The target is a DUF4240 domain-containing protein from unclassified Candidatus Omnitrophota.

Target sequence: MNEQEFWAYCDELRKYPGNYADGDRLPREIVIQMGELLLQKRVSPRAQTTIMMTLAHQWRSKEALKYLKAYNQMQDDEGMRIFTQFAIEECRW

Starting nanobody, numbered sequentially along the chain: EVQLVESGGGLVQPGGSLRLSCAASDYLDSFGFVGWYRQAPGKGREFVAAITYGGRTKYADSVKGRFTISRDNSKNTVYLQMNSLRAEDTAVYYCAAYPLENLGKSYWGQGTQVTVSS

Modelled complex:
Amino acid sequence: MNEQEFWAYCDELRKYPGNYADGDRLPREIVIQMGELLLQKRVSPRAQTTIMMTLAHQWRSKEALKYLKAYNQMQDDEGMRIFTQFAIEECRW
Amino acid sequence: EVQLVESGGGLVQPGGSLRLSCAASDYLDSFGFVGWYRQAPGKGREFVAAITYGGRTKYADSVKGRFTISRDNSKNTVYLQMNSLRAEDTAVYYCAAYPLENLGKSYWGQGTQVTVSS
Repeated sequence: MNEQEFWAYCDELRKYPGNYADGDRLPREIVIQMGELLLQKRVSPRAQTTIMMTLAHQWRSKEALKYLKAYNQMQDDEGMRIFTQFAIEECRW
Repeated sequence: EVQLVESGGGLVQPGGSLRLSCAASDYLDSFGFVGWYRQAPGKGREFVAAITYGGRTKYADSVKGRFTISRDNSKNTVYLQMNSLRAEDTAVYYCAAYPLENLGKSYWGQGTQVTVSS
């Protein structure tokens, strides 16, 4: 999955807003693809934020949590670190 | 460019309360989060509290249960309600806003002094 494919997937999700709200589970392979994209340093800051929020909403997902924790270890930037910590806390619900 | 203006600081007795305000020159929904930090004389800056655009909050352990962060989108303002104040809360309090477009680019206010003294 690249950034253009990520945004296309997000647009598909918006067509079904009732399923996107309140903890709808993404397929495991999609979570993995988004997590791998997040760890690459080739995505825009806006895509990074959106992926983090998407993974945070995969409550108690081992895969989502693993990627968020790995991403947190890569951060030197205070804003990104704080936001990633919010995402980790939410994902553990 | 985003400008942040803090207000509401002052002198208060131990056990007292203050409410800090951070007025932003842009819509609050343009930020991933807004945070409060403080710096006491001779010490490093420390994190106090943060609120995300979605309303989730985070607090430093030292203020949890005493401080409450909130937001009012209609006024583009983030608040820090500080109750049960202690001498160790004495510091300059800063707000910082982190844009969704680039969370690494922060905007900071000038600070407001909070002094807790008998």

All structures and binding effects here are computed, and only experiments could confirm them.

The first trial, F33->H/Y98->F, scores below the starting design. Beforehand, the binder's F33 in CDR1 rests against target G79, I82 and F83, while its Y98 in CDR3 also lies on G79. Glycine has no side chain, so it lets rings come close to a helix. The variant cannot be placed reliably on the target. Histidine may be too polar for this patch, but its effect cannot be separated from the loss of the tyrosine hydroxyl. The starting design remains the parent sequence, on which the next change is made.

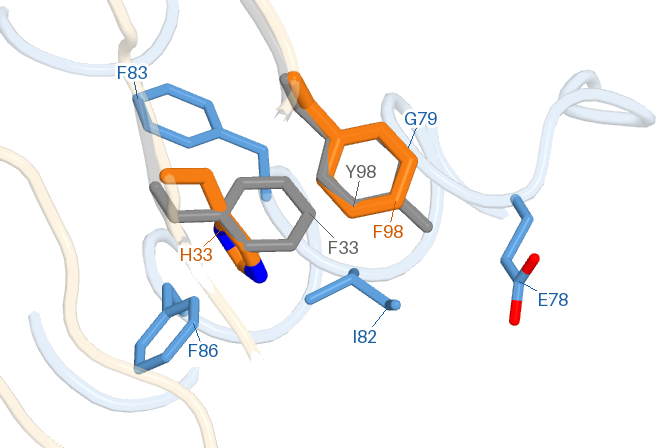
F33->H/Y98->F laid onto the parent's pose near target E78, G79, I82, F83 and F86, with old side chains gray, new ones orange and target residues blue. Each close-up shows one of several predicted models, with close polar atoms joined by dashes; some don't hold up in repeat predictions, and the text doesn't count them.

T52->N, in CDR2, scores far above the parent sequence. Threonine and asparagine both sit against target F86, and the new contacts appear elsewhere: binder F33 now reaches F86, and binder L100 meets target F83. Removing threonine's branch next to the backbone may let the surrounding residues settle more closely on these rings. N52 is carried forward.

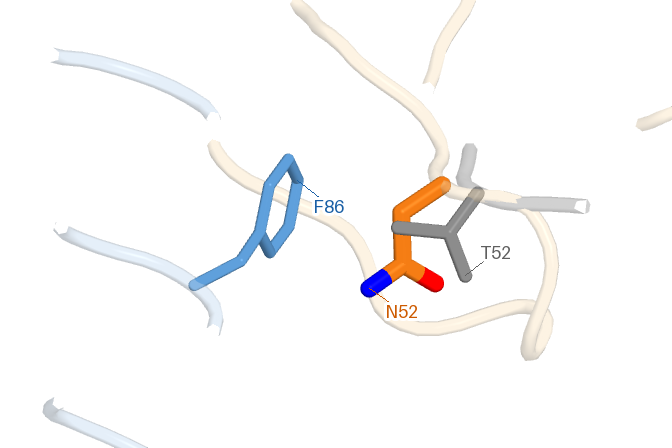
T52->N beside target F86.

K58->G/L103->P is predicted to destabilize the complex greatly. In the parent sequence, K58 in CDR2 lies along target Q85 and F86 and forms a salt bridge with E89, while L103 in CDR3 covers target M80 and F83. No dependable pose emerges for the variant. Glycine gives up the charge pair, and proline shortens the hydrophobic reach and constrains the backbone, so either change could be responsible.

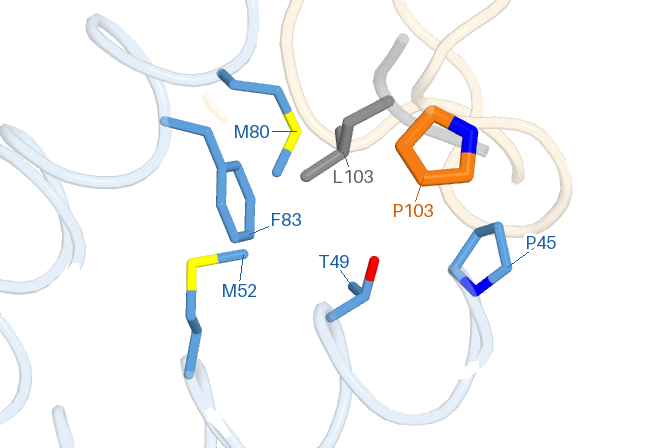
L103->P laid onto the parent's pose, with target P45, T49, M52, M80 and F83.

For T57->V, the predicted effect is neutral. This CDR2 residue only grazes target F86, before and after, which may be why trading a hydroxyl for a methyl matters so little. Binder R56 gains contact with target W93, and binder E101 gains a salt bridge with target R46, yet these bring no net benefit. The parent sequence keeps T57.

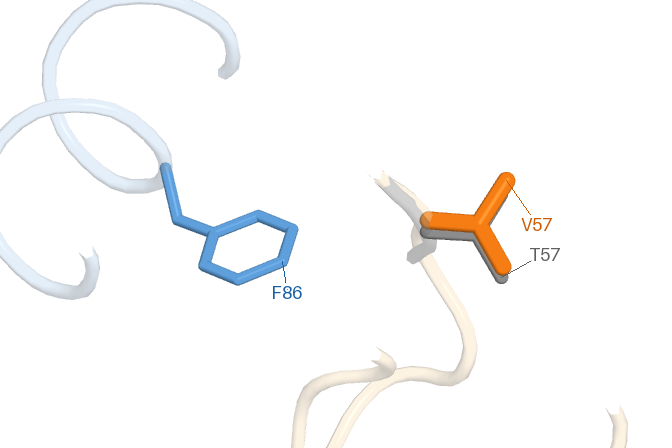
T57->V near target F86.

L103->S is computed to be strongly unfavorable. With a small polar serine replacing the leucine that lay on target M80 and F83, the binder has no well-defined placement. This trial isolates position 103, and it suggests that covering these two hydrophobic residues takes a substantial nonpolar side chain. That reading also fits the earlier proline variant, although it leaves the importance of binder K58 unsettled.

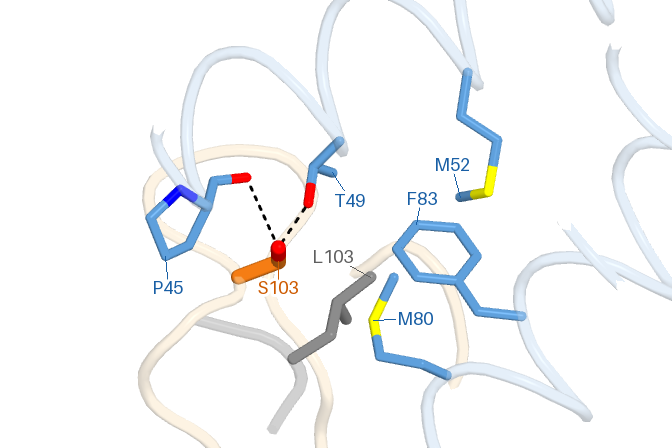
L103->S among target P45, T49, M52, M80 and F83.

The pair G32->T/Y98->D scores far below the parent sequence. Binder G32 in CDR1 had only brushed target F83, and binder Y98 had covered target G79. The variant's pose is too uncertain to assign new contacts. Threonine may crowd the loop, or aspartate may put an unwelcome negative charge near target D77 and E78, and the trial cannot distinguish these explanations.

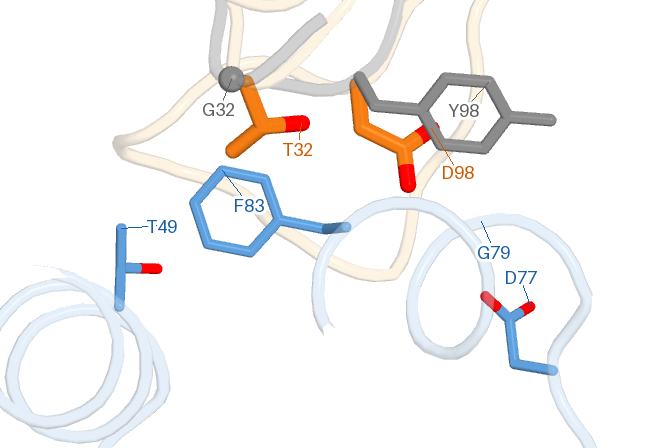
G32->T/Y98->D laid onto the parent's pose, with target T49, D77, G79 and F83.

With A50->M, the predicted effect is large and negative. The methyl group of this CDR2 alanine sits against target F86, whereas the methionine variant finds no convincing binding arrangement. Methionine often suits aromatic neighbors, so the likelier problem is a lack of room for its longer side chain.

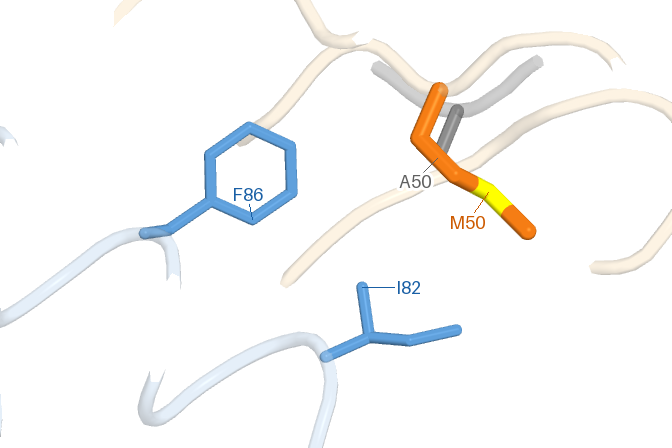
A50->M beside target I82 and F86.

N52->F is computed to be unfavorable. Where asparagine met only target F86, the new ring reaches I82, F83 and F86, and binder Y37 also picks up I82. However, binder F33, A50 and K58 all lose contact with F86. The bulky ring seems to gain its own contacts by displacing those of its neighbors, which is a reason to judge any change across the whole interface.

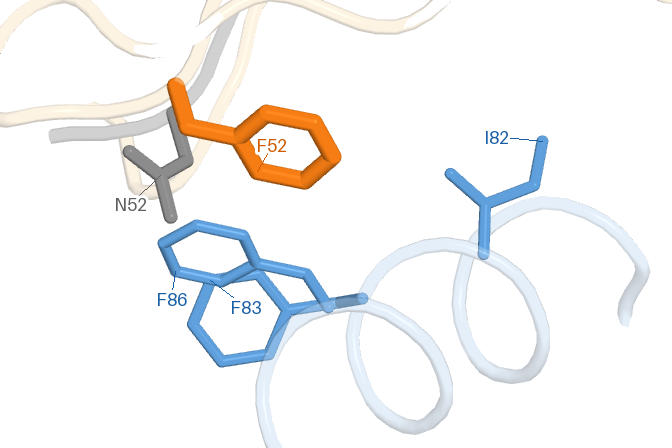
N52->F with target I82, F83 and F86.

Y53->K is predicted to destabilize the complex severely. The CDR2 tyrosine lies against target M53 and F83, but lysine holds no lasting contact with the target. A new contact between binder R56 and target W93 does not compensate. A broad ring probably covers this nonpolar surface in a way that a flexible, charged chain cannot.

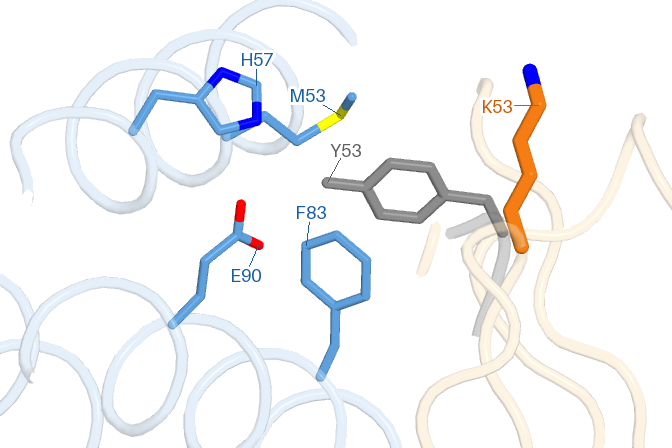
Y53->K with target M53, H57, F83 and E90.

A50->L scores below the parent sequence. Leucine touches target I82 in place of alanine's partner F86, and the binder's framework residue F47 loses its own contact with I82. The penalty is milder than with methionine, but both results point to a tight space that suits a small side chain.

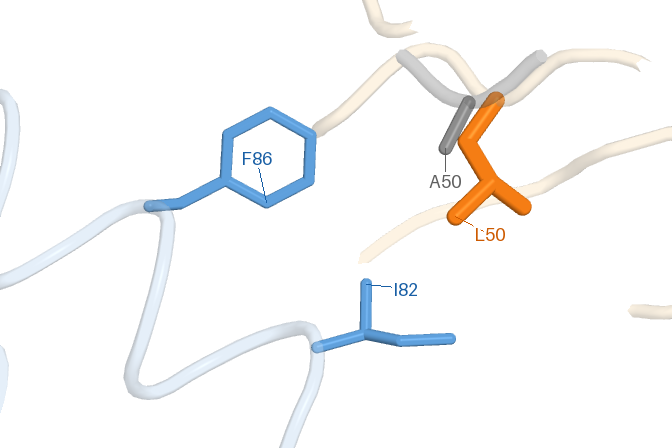
A50->L beside target I82 and F86.

The CDR3 pair L100->T/N102->G has a strongly negative predicted effect. Binder L100 had rested on target T49 and F83, with a backbone hydrogen bond to T49, and binder N102 had leaned on target P45. How the variant would sit is unresolved. Threonine offers less nonpolar surface, and glycine removes a side chain while loosening the loop, so both may contribute.

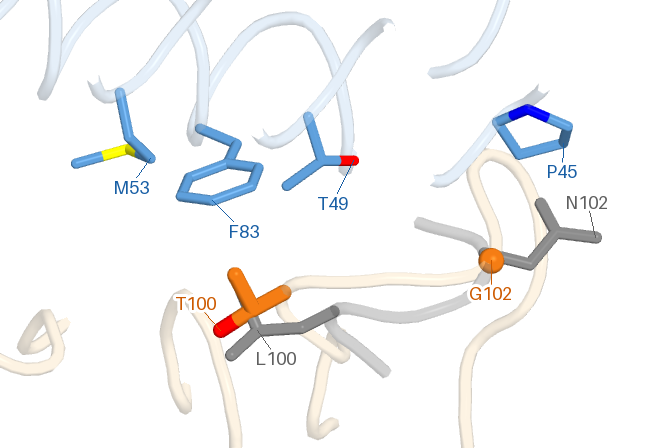
L100->T/N102->G with target P45, T49, M53 and F83.

I51->F is computed to be highly unfavorable. This CDR2 isoleucine has only marginal contact with target F86, yet the variant yields no trustworthy pose. The contacts do not explain so large a loss. In nanobodies this residue usually points into the fold, so a larger ring might disturb the support for the loop.

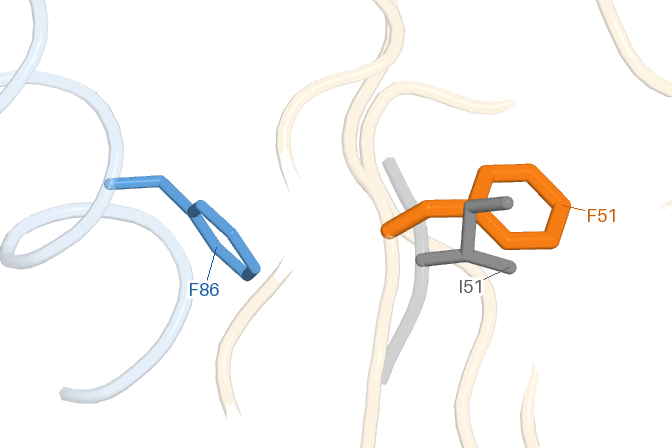
I51->F near target F86.

S30->R/G54->N is predicted to stabilize the complex. Binder position 30, in CDR1, makes no persistent target contact as either serine or arginine. Position 54, in CDR2, goes from no regular contact to a light touch on target E90. An amide can donate a hydrogen bond to glutamate, and arginine could complement the target's acidic residues from a distance, but such sparse contacts do not show which change helps. Both join N52 in the parent sequence.

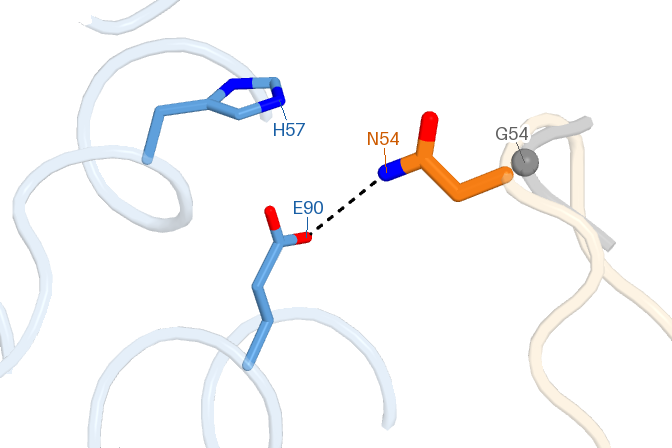
G54->N with target H57 and E90.

G104->T scores above this updated parent sequence. The CDR3 glycine only skimmed target D77 and M80, whereas threonine sits against both, and binder R56 gains contact with target E90. With a methyl and a hydroxyl, threonine plausibly suits a site that is partly nonpolar and partly charged. T104 is carried forward.

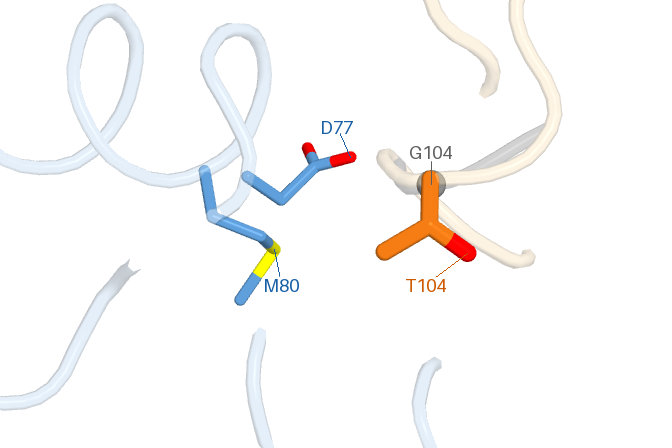
G104->T beside target D77 and M80.

F33->D/Y53->V scores far below the parent sequence. Binder F33 had spanned target G79, I82, F83 and F86, and binder Y53 had covered target M53 and F83. Without these rings, no reliable complex is predicted. Burying aspartate on a hydrophobic patch is generally costly, and valine may be too short to replace tyrosine, though the share due to each is unknown.

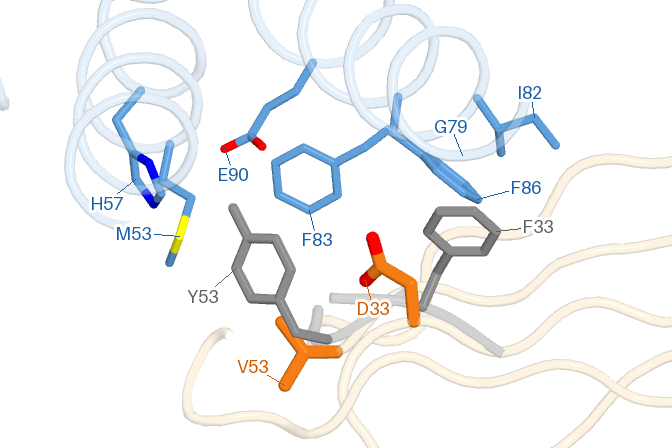
F33->D/Y53->V laid onto the parent's pose, with target M53, H57, G79, I82, F83, F86 and E90.

The predicted effect of T104->I is negative. Isoleucine meets target D77 and M80 just as threonine does, so the contacts alone do not account for the difference. One possibility is that a larger, wholly nonpolar group is a poorer neighbor for the charge of D77. The parent sequence keeps T104.

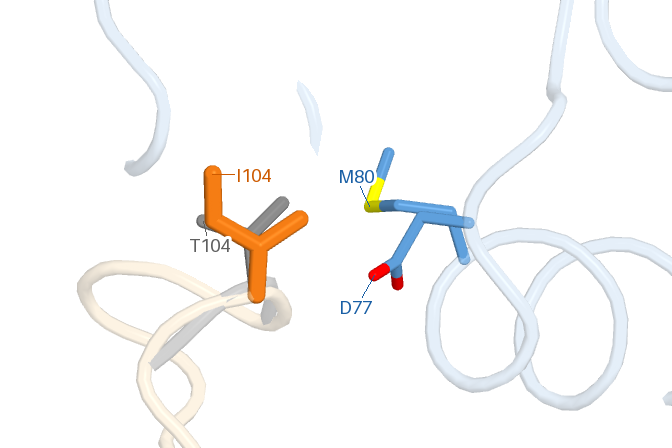
T104->I beside target D77 and M80.

The best design overall carries S30->R/T52->N/G54->N/G104->T. It scores far above the starting design, and its interface is predicted with confidence, including a hydrogen bond from binder N54 to target E90.

Final sequence: EVQLVESGGGLVQPGGSLRLSCAASDYLDRFGFVGWYRQAPGKGREFVAAINYNGRTKYADSVKGRFTISRDNSKNTVYLQMNSLRAEDTAVYYCAAYPLENLTKSYWGQGTQVTVSS

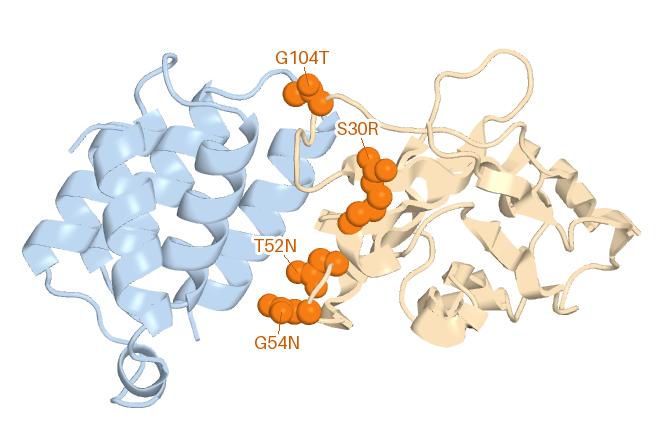
The whole final complex, with the target pale blue, the binder pale orange and the side chains that differ from the start as orange spheres.

Against this target, the predictions favor a binder that covers the hydrophobic helical surface formed by G79, M80, I82, F83 and F86, together with nearby M53. The clearest evidence supports an aromatic ring at binder position 53 and a leucine-like side chain at 103, since a single polar replacement at either is very costly. Binder F33, Y98 and L100 also lie on this surface and seem worth keeping, although they are changed only in pairs.

Around target F86, the predictions favor compact binder residues, with alanine at 50 and asparagine at 52, and isoleucine retained at 51. At the rim they favor polar partners, most clearly threonine at binder position 104 beside target D77 and M80. The best design also sets its N54 and R56 against target E90 and its K58 against target E89, though none of these is tested alone. The changes to avoid are extra bulk at binder positions 50 to 52, charged or small polar groups in place of the central rings and leucines, and a wholly nonpolar side chain such as isoleucine at 104.